Side-chain substitutions in a minibinder against a Streptomyces roadblock/LC7 protein

The site posed a problem of mixed chemistry. The target, a roadblock/LC7 domain-containing protein from Streptomyces, presented a strand edge with backbone groups available for hydrogen bonding, nonpolar helical surface, and a run of acidic residues. A 65-residue binder had to accommodate all three without burying its own polar groups unpaired. The structures and binding outcomes described here were computed, with no affinity measurements behind them.

Target sequence: MTNPEIQTILDRRVQEIAHVAGAVVVSEDGIFQYMSGWPETSSNDPTKDPAQMRRAHGEHRAALATGLNSLTQQVAATDGDDAERVIVEMKRGWCVTSRSGKRSIIALYAAKDAALGQLGYELTLLADQLGPLLDVERREVRAPGHAS

Starting binder: MIRIIIFSKKNPGYKQIDIDGDKITIYRSDEGKDPLTFDPDMSDIQEFYDAFKNPDKPPEEYLKN

This is the structural model for those sequences.
């Protein structure tokens, strides 16, 4: 189940941030929620459904983000701490993640020449913008403390 | 090698995980060490950290270097 407002915000930000290849939103328990970017995951195999290939690509990126979150939360927990923002430096690029709302993680994947300061700023804005929308998508939060 | 830097909401320091083949090393910046000054090659990480800590300031420095 997808919220078109969330998808629109994500698409706009991914297109606007220089050197960002793509983004995913995943729940902390590993459920792939949204993806944007990577407009071509090309295969020259005409038997492959482009939509299916894109979904598989998004699920792969979400699984990586989920594993990263699990690892980093475990490392932080040894000191009684949590992991709010994570940077992964890889040979060919960056993966930067932030918690968003109560139960979601946003991951941006960027080329190595991306400006890391800009990535951090944009990720912070995105996490703040999407968090409330992601939380409402799960359940209504407006009810004043109802019992039971 | 993969380098993972972890920032928390609670604490100003960071934790770092280096993965090099089958070797995993964990570093902590606690106890007074400035987390972003121990390795000069980490200037890009400093920019990310600054953006995280100063959300009101646009990153005019993203084209720097």
């Amino acid at each position: 189940m997808t919220n078109p407002e969330i998808q629109t915000i994500l698409d706009r930000r991914v297109q606007e941030i220089a050197h960002v290849a793509g983004a995913v939103v995943v729940s902390e328990d590993g459920i792939f929620q949204y993806m944007s970017g990577w407009p071509e995951t090309s295969s020259n195999d005409p038997t492959k459904d482009p939509a299916q290939m894109r979904r598989a690509h998004g699920e792969h990126r979400a699984a990586l983000a989920t594993g990263l979150n699990s690892l980093t939360q475990q490392v932080a927990a040894t000191d009684g701490d949590d992991a709010e923002r994570v940077i992964v430096e890889m040979k060919r690029g960056w993966c930067v993640t932030s918690r968003s709302g109560k139960r979601s993680i946003i991951a941006l994947y960027a080329a190595k020449d991306a400006a890391l300061g800009q990535l951090g700023y944009e990720l912070t804005l995105l996490a703040d913008q999407l968090g409330p929308l992601l939380d409402v998508e799960r359940r209504e939060v407006r009810a004043p403390g109802h019992a039971s | 090698m993969i380098r993972i830097i972890i920032f928390s909401k609670k604490n100003p320091g960071y934790k770092q995980i280096d993965i090099d083949g089958d070797k995993i090393t964990i570093y902590r910046s606690d106890e007074g060490k400035d987390p972003l000054t121990f390795d000069p090659d980490m200037s890009d990480i400093q920019e990310f950290y600054d953006a995280f800590k100063n959300p009101d300031k646009p990153p005019e420095e993203y084209l720097k270097n």

In the starting model, the binder's first strand paired with target residues E84 to E89. Binder K15 and R28 formed salt bridges with target D79, and the binder's helix lay against target I87, L116, G120 and Y121. Each mutant was compared with its parent, the best design up to that point.

The first mutant combined F48L in the binder's helix with P58L in the following loop, and was predicted to favor binding strongly. The pose shifted. F48 had rested on target I87, L116 and G120, whereas L48 sat on target G67, L68 and L71. P58 had only grazed target Y121, while L58 lay against target H57 and H60. Leucine plausibly suited the hollow that a glycine leaves on a helix, although the substitutions were not separated. This mutant became the parent.

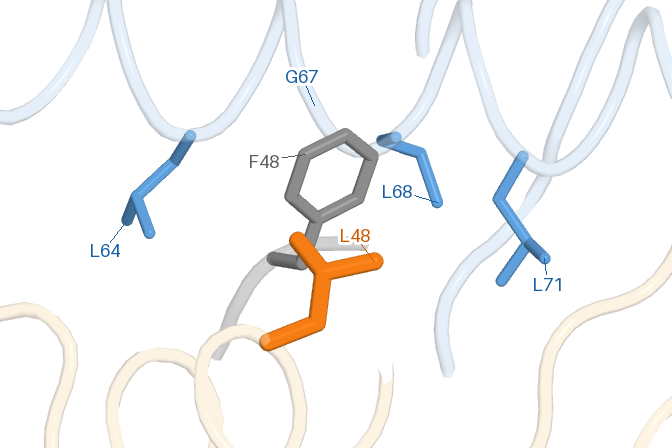
F48L by target L64, G67, L68 and L71, with the old binder overlaid on the new pose, the old side chain gray, the new one orange and target residues blue. Each close-up shows one of several predicted models, with close polar atoms joined by dashes; the text follows the consensus of the predictions, so the two can differ.

With F7W, R28F and L58K, the modelled complex seemed far more loosely bound, and no reliable pose emerged. In the parent, F7 had paired through its backbone with target E84 and R85 and laid its ring on target R85 and I87. R28F removed the charge that bridged to target D79, and L58K put a charge beside target H57 and H60. Any of these could have contributed.

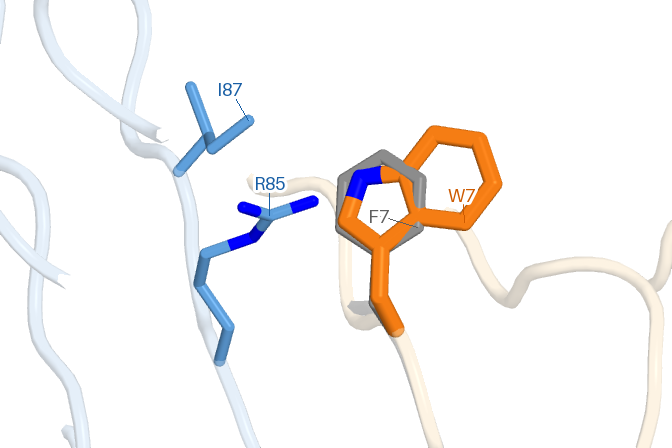
F7W with target R85 and I87.

For the binder carrying I2H and I6T, both in the first strand, predicted association was heavily disfavored, with no dependable placement on the target. I2 had touched target M90, and I6 had nestled against target T72, V75 and A83. Making both more polar probably weakened the nonpolar packing that accompanied the strand pairing.

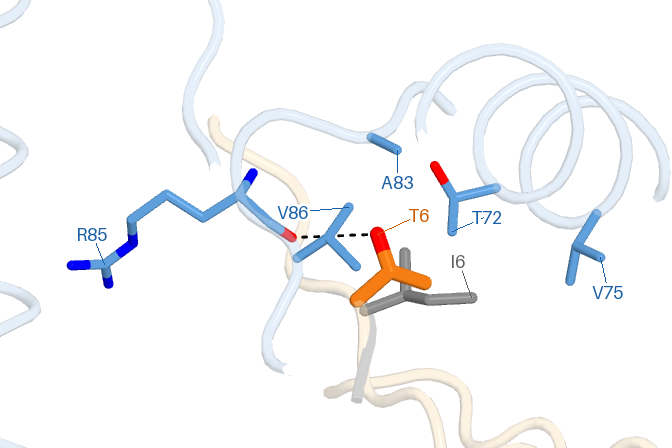
I6T with target T72, V75, A83, R85 and V86.

L48H with Y62W was predicted to disfavor binding strongly and left the pose uncertain. Histidine brought polar ring nitrogens to the position that had covered target G67, L68 and L71, where they would have found few partners. Tryptophan also enlarged a loop residue that had leaned on target A56 and H60.

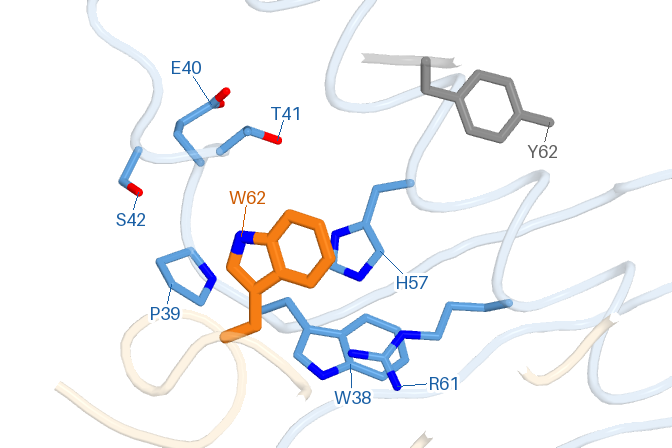
Y62W overlaid on the parent's pose, with target W38, P39, E40, T41, S42, H57 and R61.

With I2H, L48Q and P59H, the computed complex seemed much looser and had no well-defined geometry. The parent's contacts at these positions had been I2 with target M90, L48 with the target's leucine patch, and P59 with target H60. All three became more polar, and the cost of stripping water from the new groups was a likely penalty.

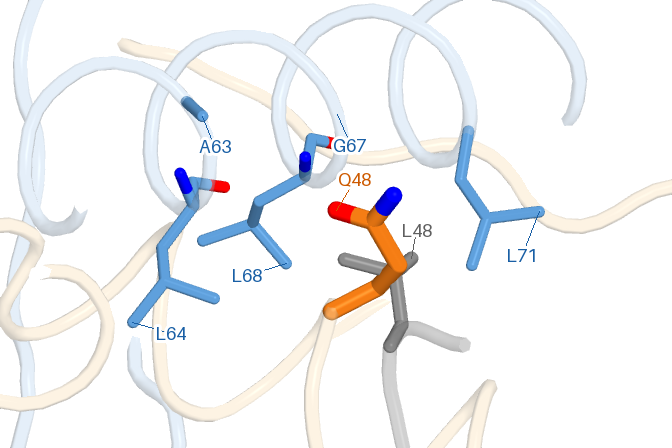
L48Q overlaid on the parent's pose, with target A63, L64, G67, L68 and L71.

For the binder carrying A51E and F52Q in its helix, modelled association fell far below the parent's, again without a trustworthy pose. A51 had touched target L64, and F52 had filled a pocket lined by target L64, L68, V88, M90 and C95. A carboxylate and an amide seemed poor replacements against this hydrocarbon and sulfur surface.

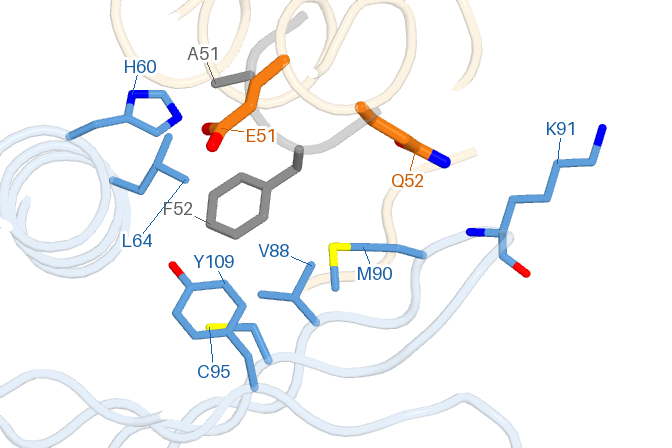
F52Q and A51E overlaid on the parent's pose, with target H60, L64, V88, M90, K91, C95 and Y109.

L48R together with K64R was predicted to disfavor binding severely, and the binder could not be placed with confidence. K64, near the binder's end, had only brushed target K48, and arginine kept its charge. The likelier cause was therefore the guanidinium introduced over target G67, L68 and L71.

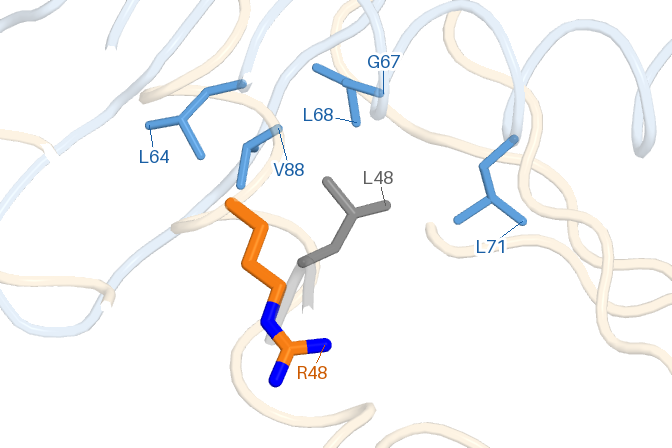
L48R overlaid on the parent's pose, with target L64, G67, L68, L71 and V88.

With L48K and P59N, the predicted complex seemed far less tightly bound and its arrangement was unresolved. Asparagine replaced the proline that had touched target H60. Lysine offered methylene groups to the target's leucine patch, but presumably could not use them without drawing its charged tip away from water.

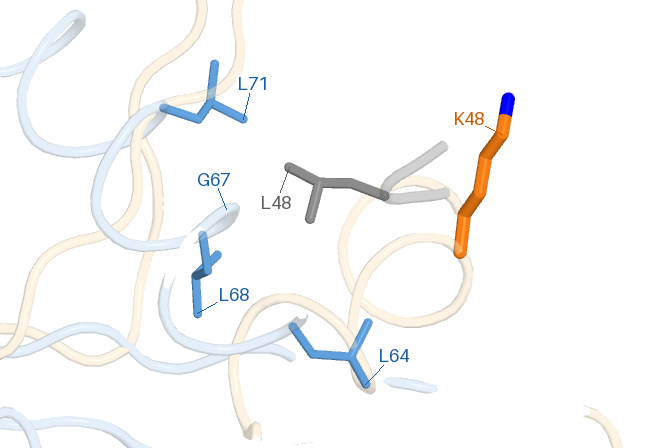
L48K overlaid on the parent's pose, with target L64, G67, L68 and L71.

For the binder carrying P59I and L63N in its terminal loop, computed association was on par with the parent's. Residue 59 moved from target H60 to H57. Residue 63 lost a backbone hydrogen bond to target K48 and only skimmed target T41 and S42, while binder Y62 gained target M53. The loop seemed able to exchange contacts at little cost, and the parent was kept.

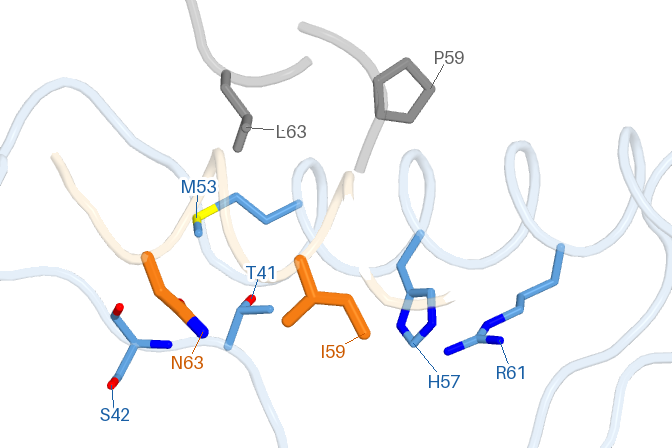
P59I and L63N, with the old binder overlaid on the new pose, by target T41, S42, M53, H57 and R61.

D44L and E47F in the binder's helix were predicted to favor binding. Neither acidic residue had held a steady contact. L44 now covered target G67 and L71, and F47 lay on target A63 and L64, though binder P55 lost a backbone hydrogen bond to target H60. The pair apparently widened the nonpolar face around L48, using surface left accessible by the target's small glycine and alanine. This mutant became the parent.

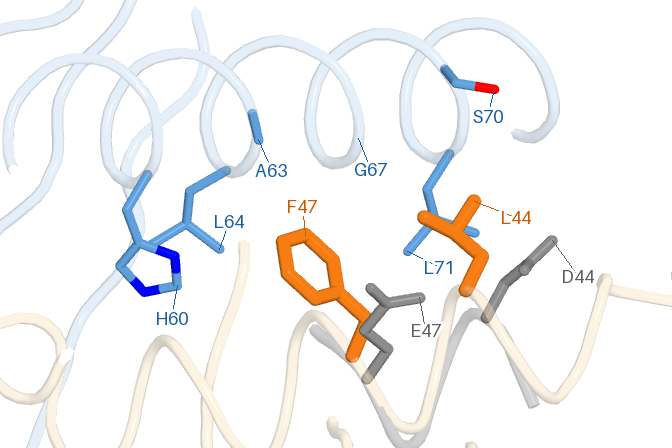
D44L and E47F with target H60, A63, L64, G67, S70 and L71.

With L48I and F52Q, the modelled complex seemed much more loosely bound. I48 kept target G67 and L71 but missed L68, and Q52 made no lasting contact in place of the phenylalanine's pocket packing. Binder A51 also left target L64. The vacated pocket looked like the larger loss, though isoleucine's different branching may have added to it.

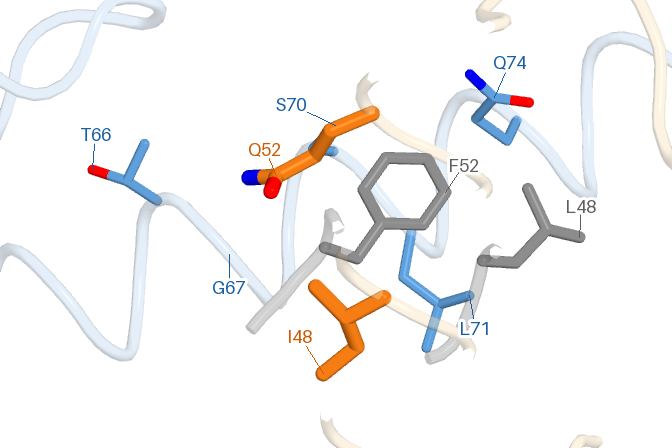
F52Q and L48I, with the old binder overlaid on the new pose, by target T66, G67, S70, L71 and Q74.

For the binder carrying S8A, I26K and A51G, predicted association was favored over the parent's. A8 lay against target D81 as serine had, strand residue 26 had no steady contact before or after, and G51 only grazed target H60 and L64, giving up alanine's packing on L64. Binder Y27 gained target V75 and binder L63 gained target M53, while salt bridges from binder R3 to target E89 and binder R28 to target D79 disappeared. These contacts did not clearly explain the gain. All three substitutions were carried into the new parent.

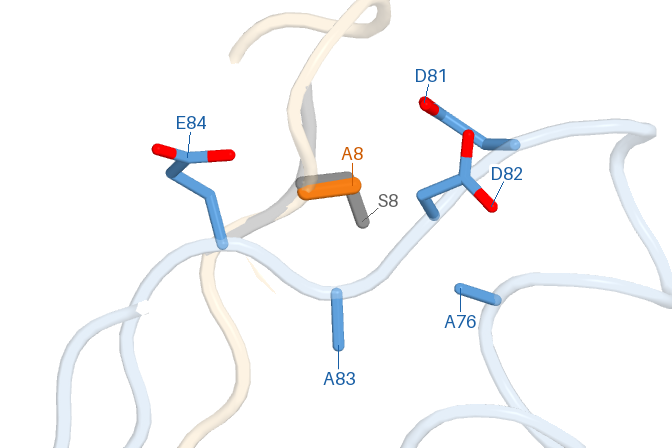
S8A with target A76, D81, D82, A83 and E84.

The loop substitutions K9A and L58D had a neutral predicted influence on binding, so the parent stayed. A9 kept the hydrogen bonds to target D81 and D82, which came from its backbone and needed no lysine. D58 lost leucine's packing on target A56 and H60, but binder P59 and Y62 found other contacts nearby, perhaps compensating.

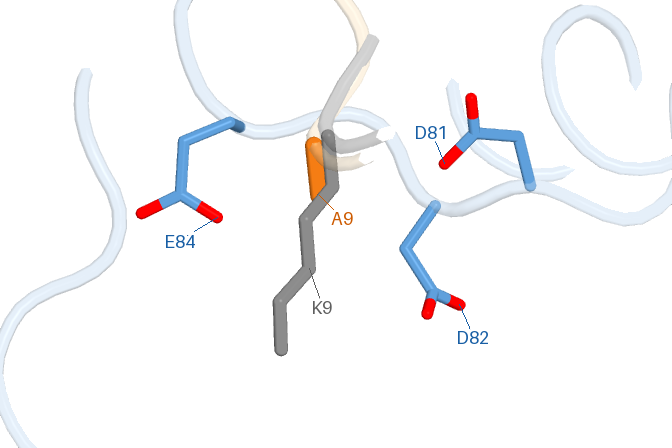
K9A with target D81, D82 and E84.

With K15Y, I17L and I19L in the second strand, the computed complex seemed just as tightly bound, and the parent was retained. Y15 stayed on target V75 and replaced the salt bridge to target D79 with packing and a hydrogen bond, suggesting that a neutral donor could serve here. L17 kept the contacts with target L71 and V75, and residue 19 remained without a steady partner.

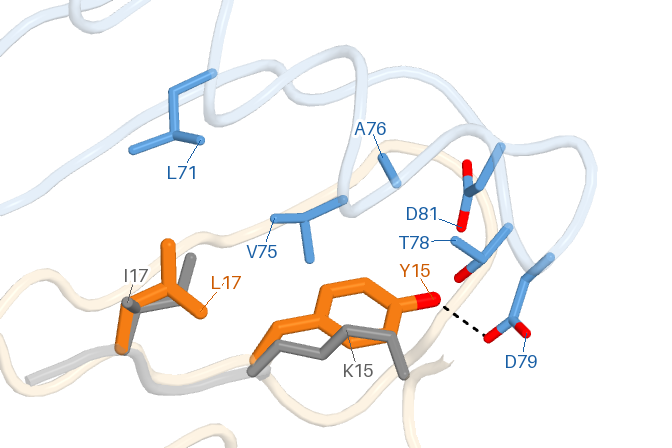
K15Y and I17L with target L71, V75, A76, T78, D79 and D81.

For the binder carrying F38I and L58S, both in loops, modelled association was level with the parent's, and neither was adopted. F38 had spanned target L71, Q74, V75 and T78. The smaller I38 reached only Q74 and V75, but binder P40 picked up target L71. S58 let go of target A56 and H60, which binder Y62 and K57 respectively took up. Neighbors seemed to cover both losses.

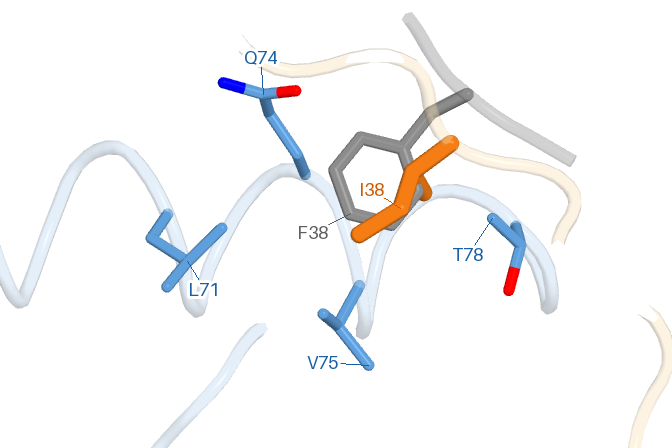
F38I with target L71, Q74, V75 and T78.

N11Q, F52N and Y62K together were predicted to disfavor binding greatly, and gave no credible pose. N11 had hydrogen-bonded to target D81, and Y62 had rested on target E59 and H60. F52 had occupied the nonpolar pocket, which in this parent included target Y109. A short amide there was the leading suspect, consistent with both mutants containing F52Q.

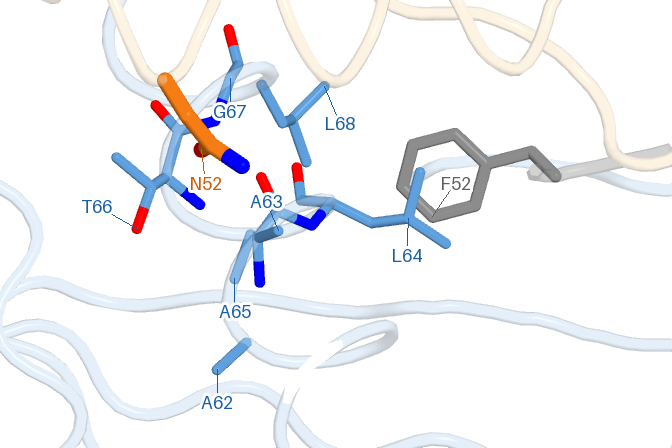
F52N overlaid on the parent's pose, with target A62, A63, L64, A65, T66, G67 and L68.

With A8S, N11K and L48F, the predicted complex seemed far looser. S8 still touched target D81. K11 lay against target D79 and kept the backbone hydrogen bond to D81, but lost the side-chain one. F48 held only target L68, and binder L44 came away from target G67 and L71. The ring may have been too bulky to let the helices close, which would make shape matter here as well as hydrophobicity.

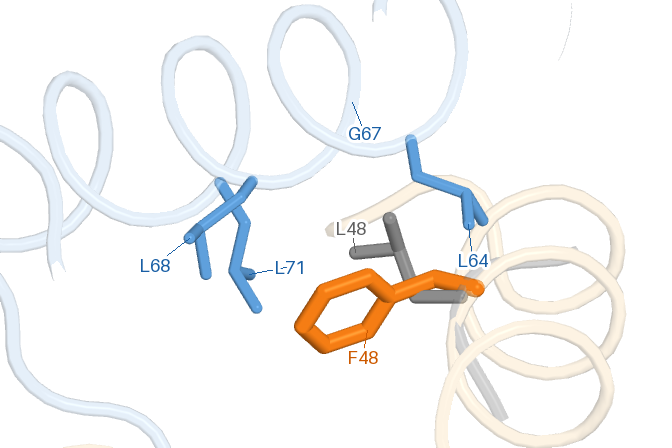
L48F with target L64, G67, L68 and L71.

For the binder carrying K15W, G51M and Y62E, computed association was disfavored relative to the parent's. W15 spread over target V75, A76, D79 and D81, trading the D79 salt bridge for a hydrogen bond, and M51 packed against target H60 and L64. However, E62 lost tyrosine's hold on target E59 and H60, binder F52 lost target Y109, and binder Y27 lost target V75. The added bulk may have displaced useful contacts, and target E59 may have repelled the glutamate.

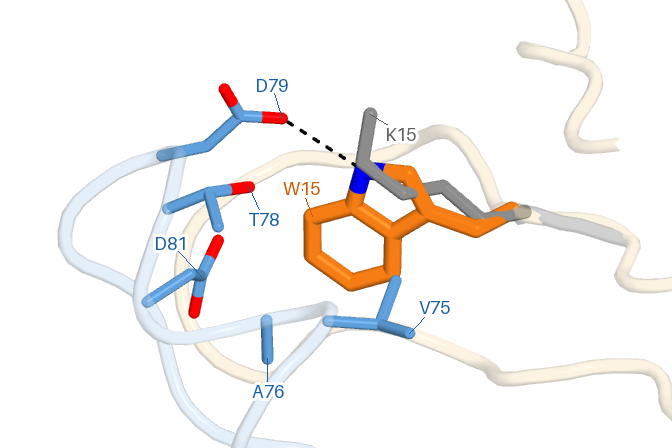
K15W with target V75, A76, T78, D79 and D81.

F38Y, F47M and G51K were predicted to disfavor binding sharply. Y38 retained target V75 and T78 but lost L71 and Q74. M47 gave up target A63 and L64 and merely brushed target G67, while K51 settled on target L64. Thinner nonpolar coverage and a charge beside that leucine were plausible causes, though their shares were unknown.

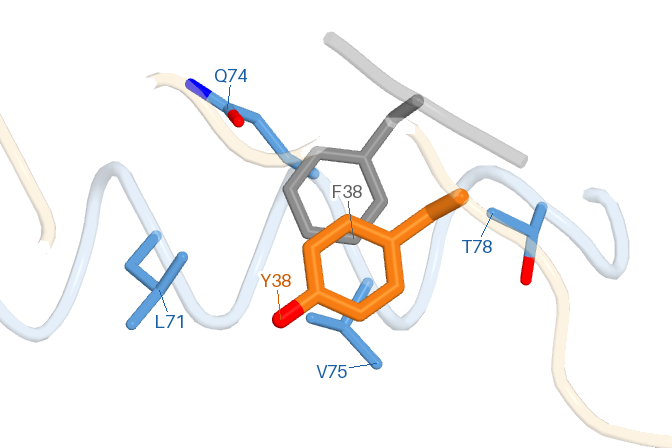
F38Y with target L71, Q74, V75 and T78.

The best design was therefore the parent established by S8A, I26K and A51G, which also carried D44L, E47F, F48L and P58L. It had a confidently modelled interface and was predicted to bind far better than the starting binder.

Final binder: MIRIIIFAKKNPGYKQIDIDGDKITKYRSDEGKDPLTFDPDMSLIQFLYDGFKNPDKLPEEYLKN

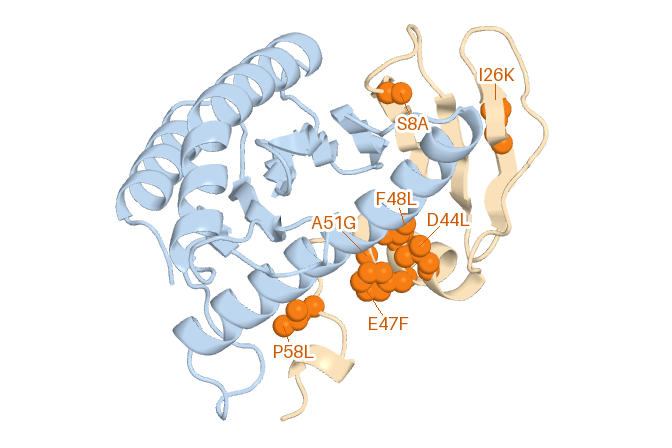
The whole final complex, with the target pale blue, the binder pale orange and side chains that differ from the start as orange spheres.

The predictions favored a binder that paired its first strand with target E84 to E89, supported by nonpolar I2, I4, I6 and F7, and covered the neighboring target helix with a nonpolar face. That face centered on leucine at binder position 48, over target G67, L68 and L71, and phenylalanine at 52, in the pocket of target L64, L68, V88, M90, C95 and Y109. L44 and F47 extended it, and small residues fared best at 51.

Toward the target's acidic residues, the models favored backbone hydrogen bonds from binder positions 9 to 11, asparagine at 11, and a donor such as lysine or tyrosine at 15. Binder positions 17 and 38 accepted other nonpolar side chains, and 58, 59 and 63 tolerated some change. The substitutions to avoid, inferred from mutants that each changed several positions, were polar or charged residues at 48 and 52, a ring at 48, more polar residues at 2 and 6, and large or charged side chains at 51.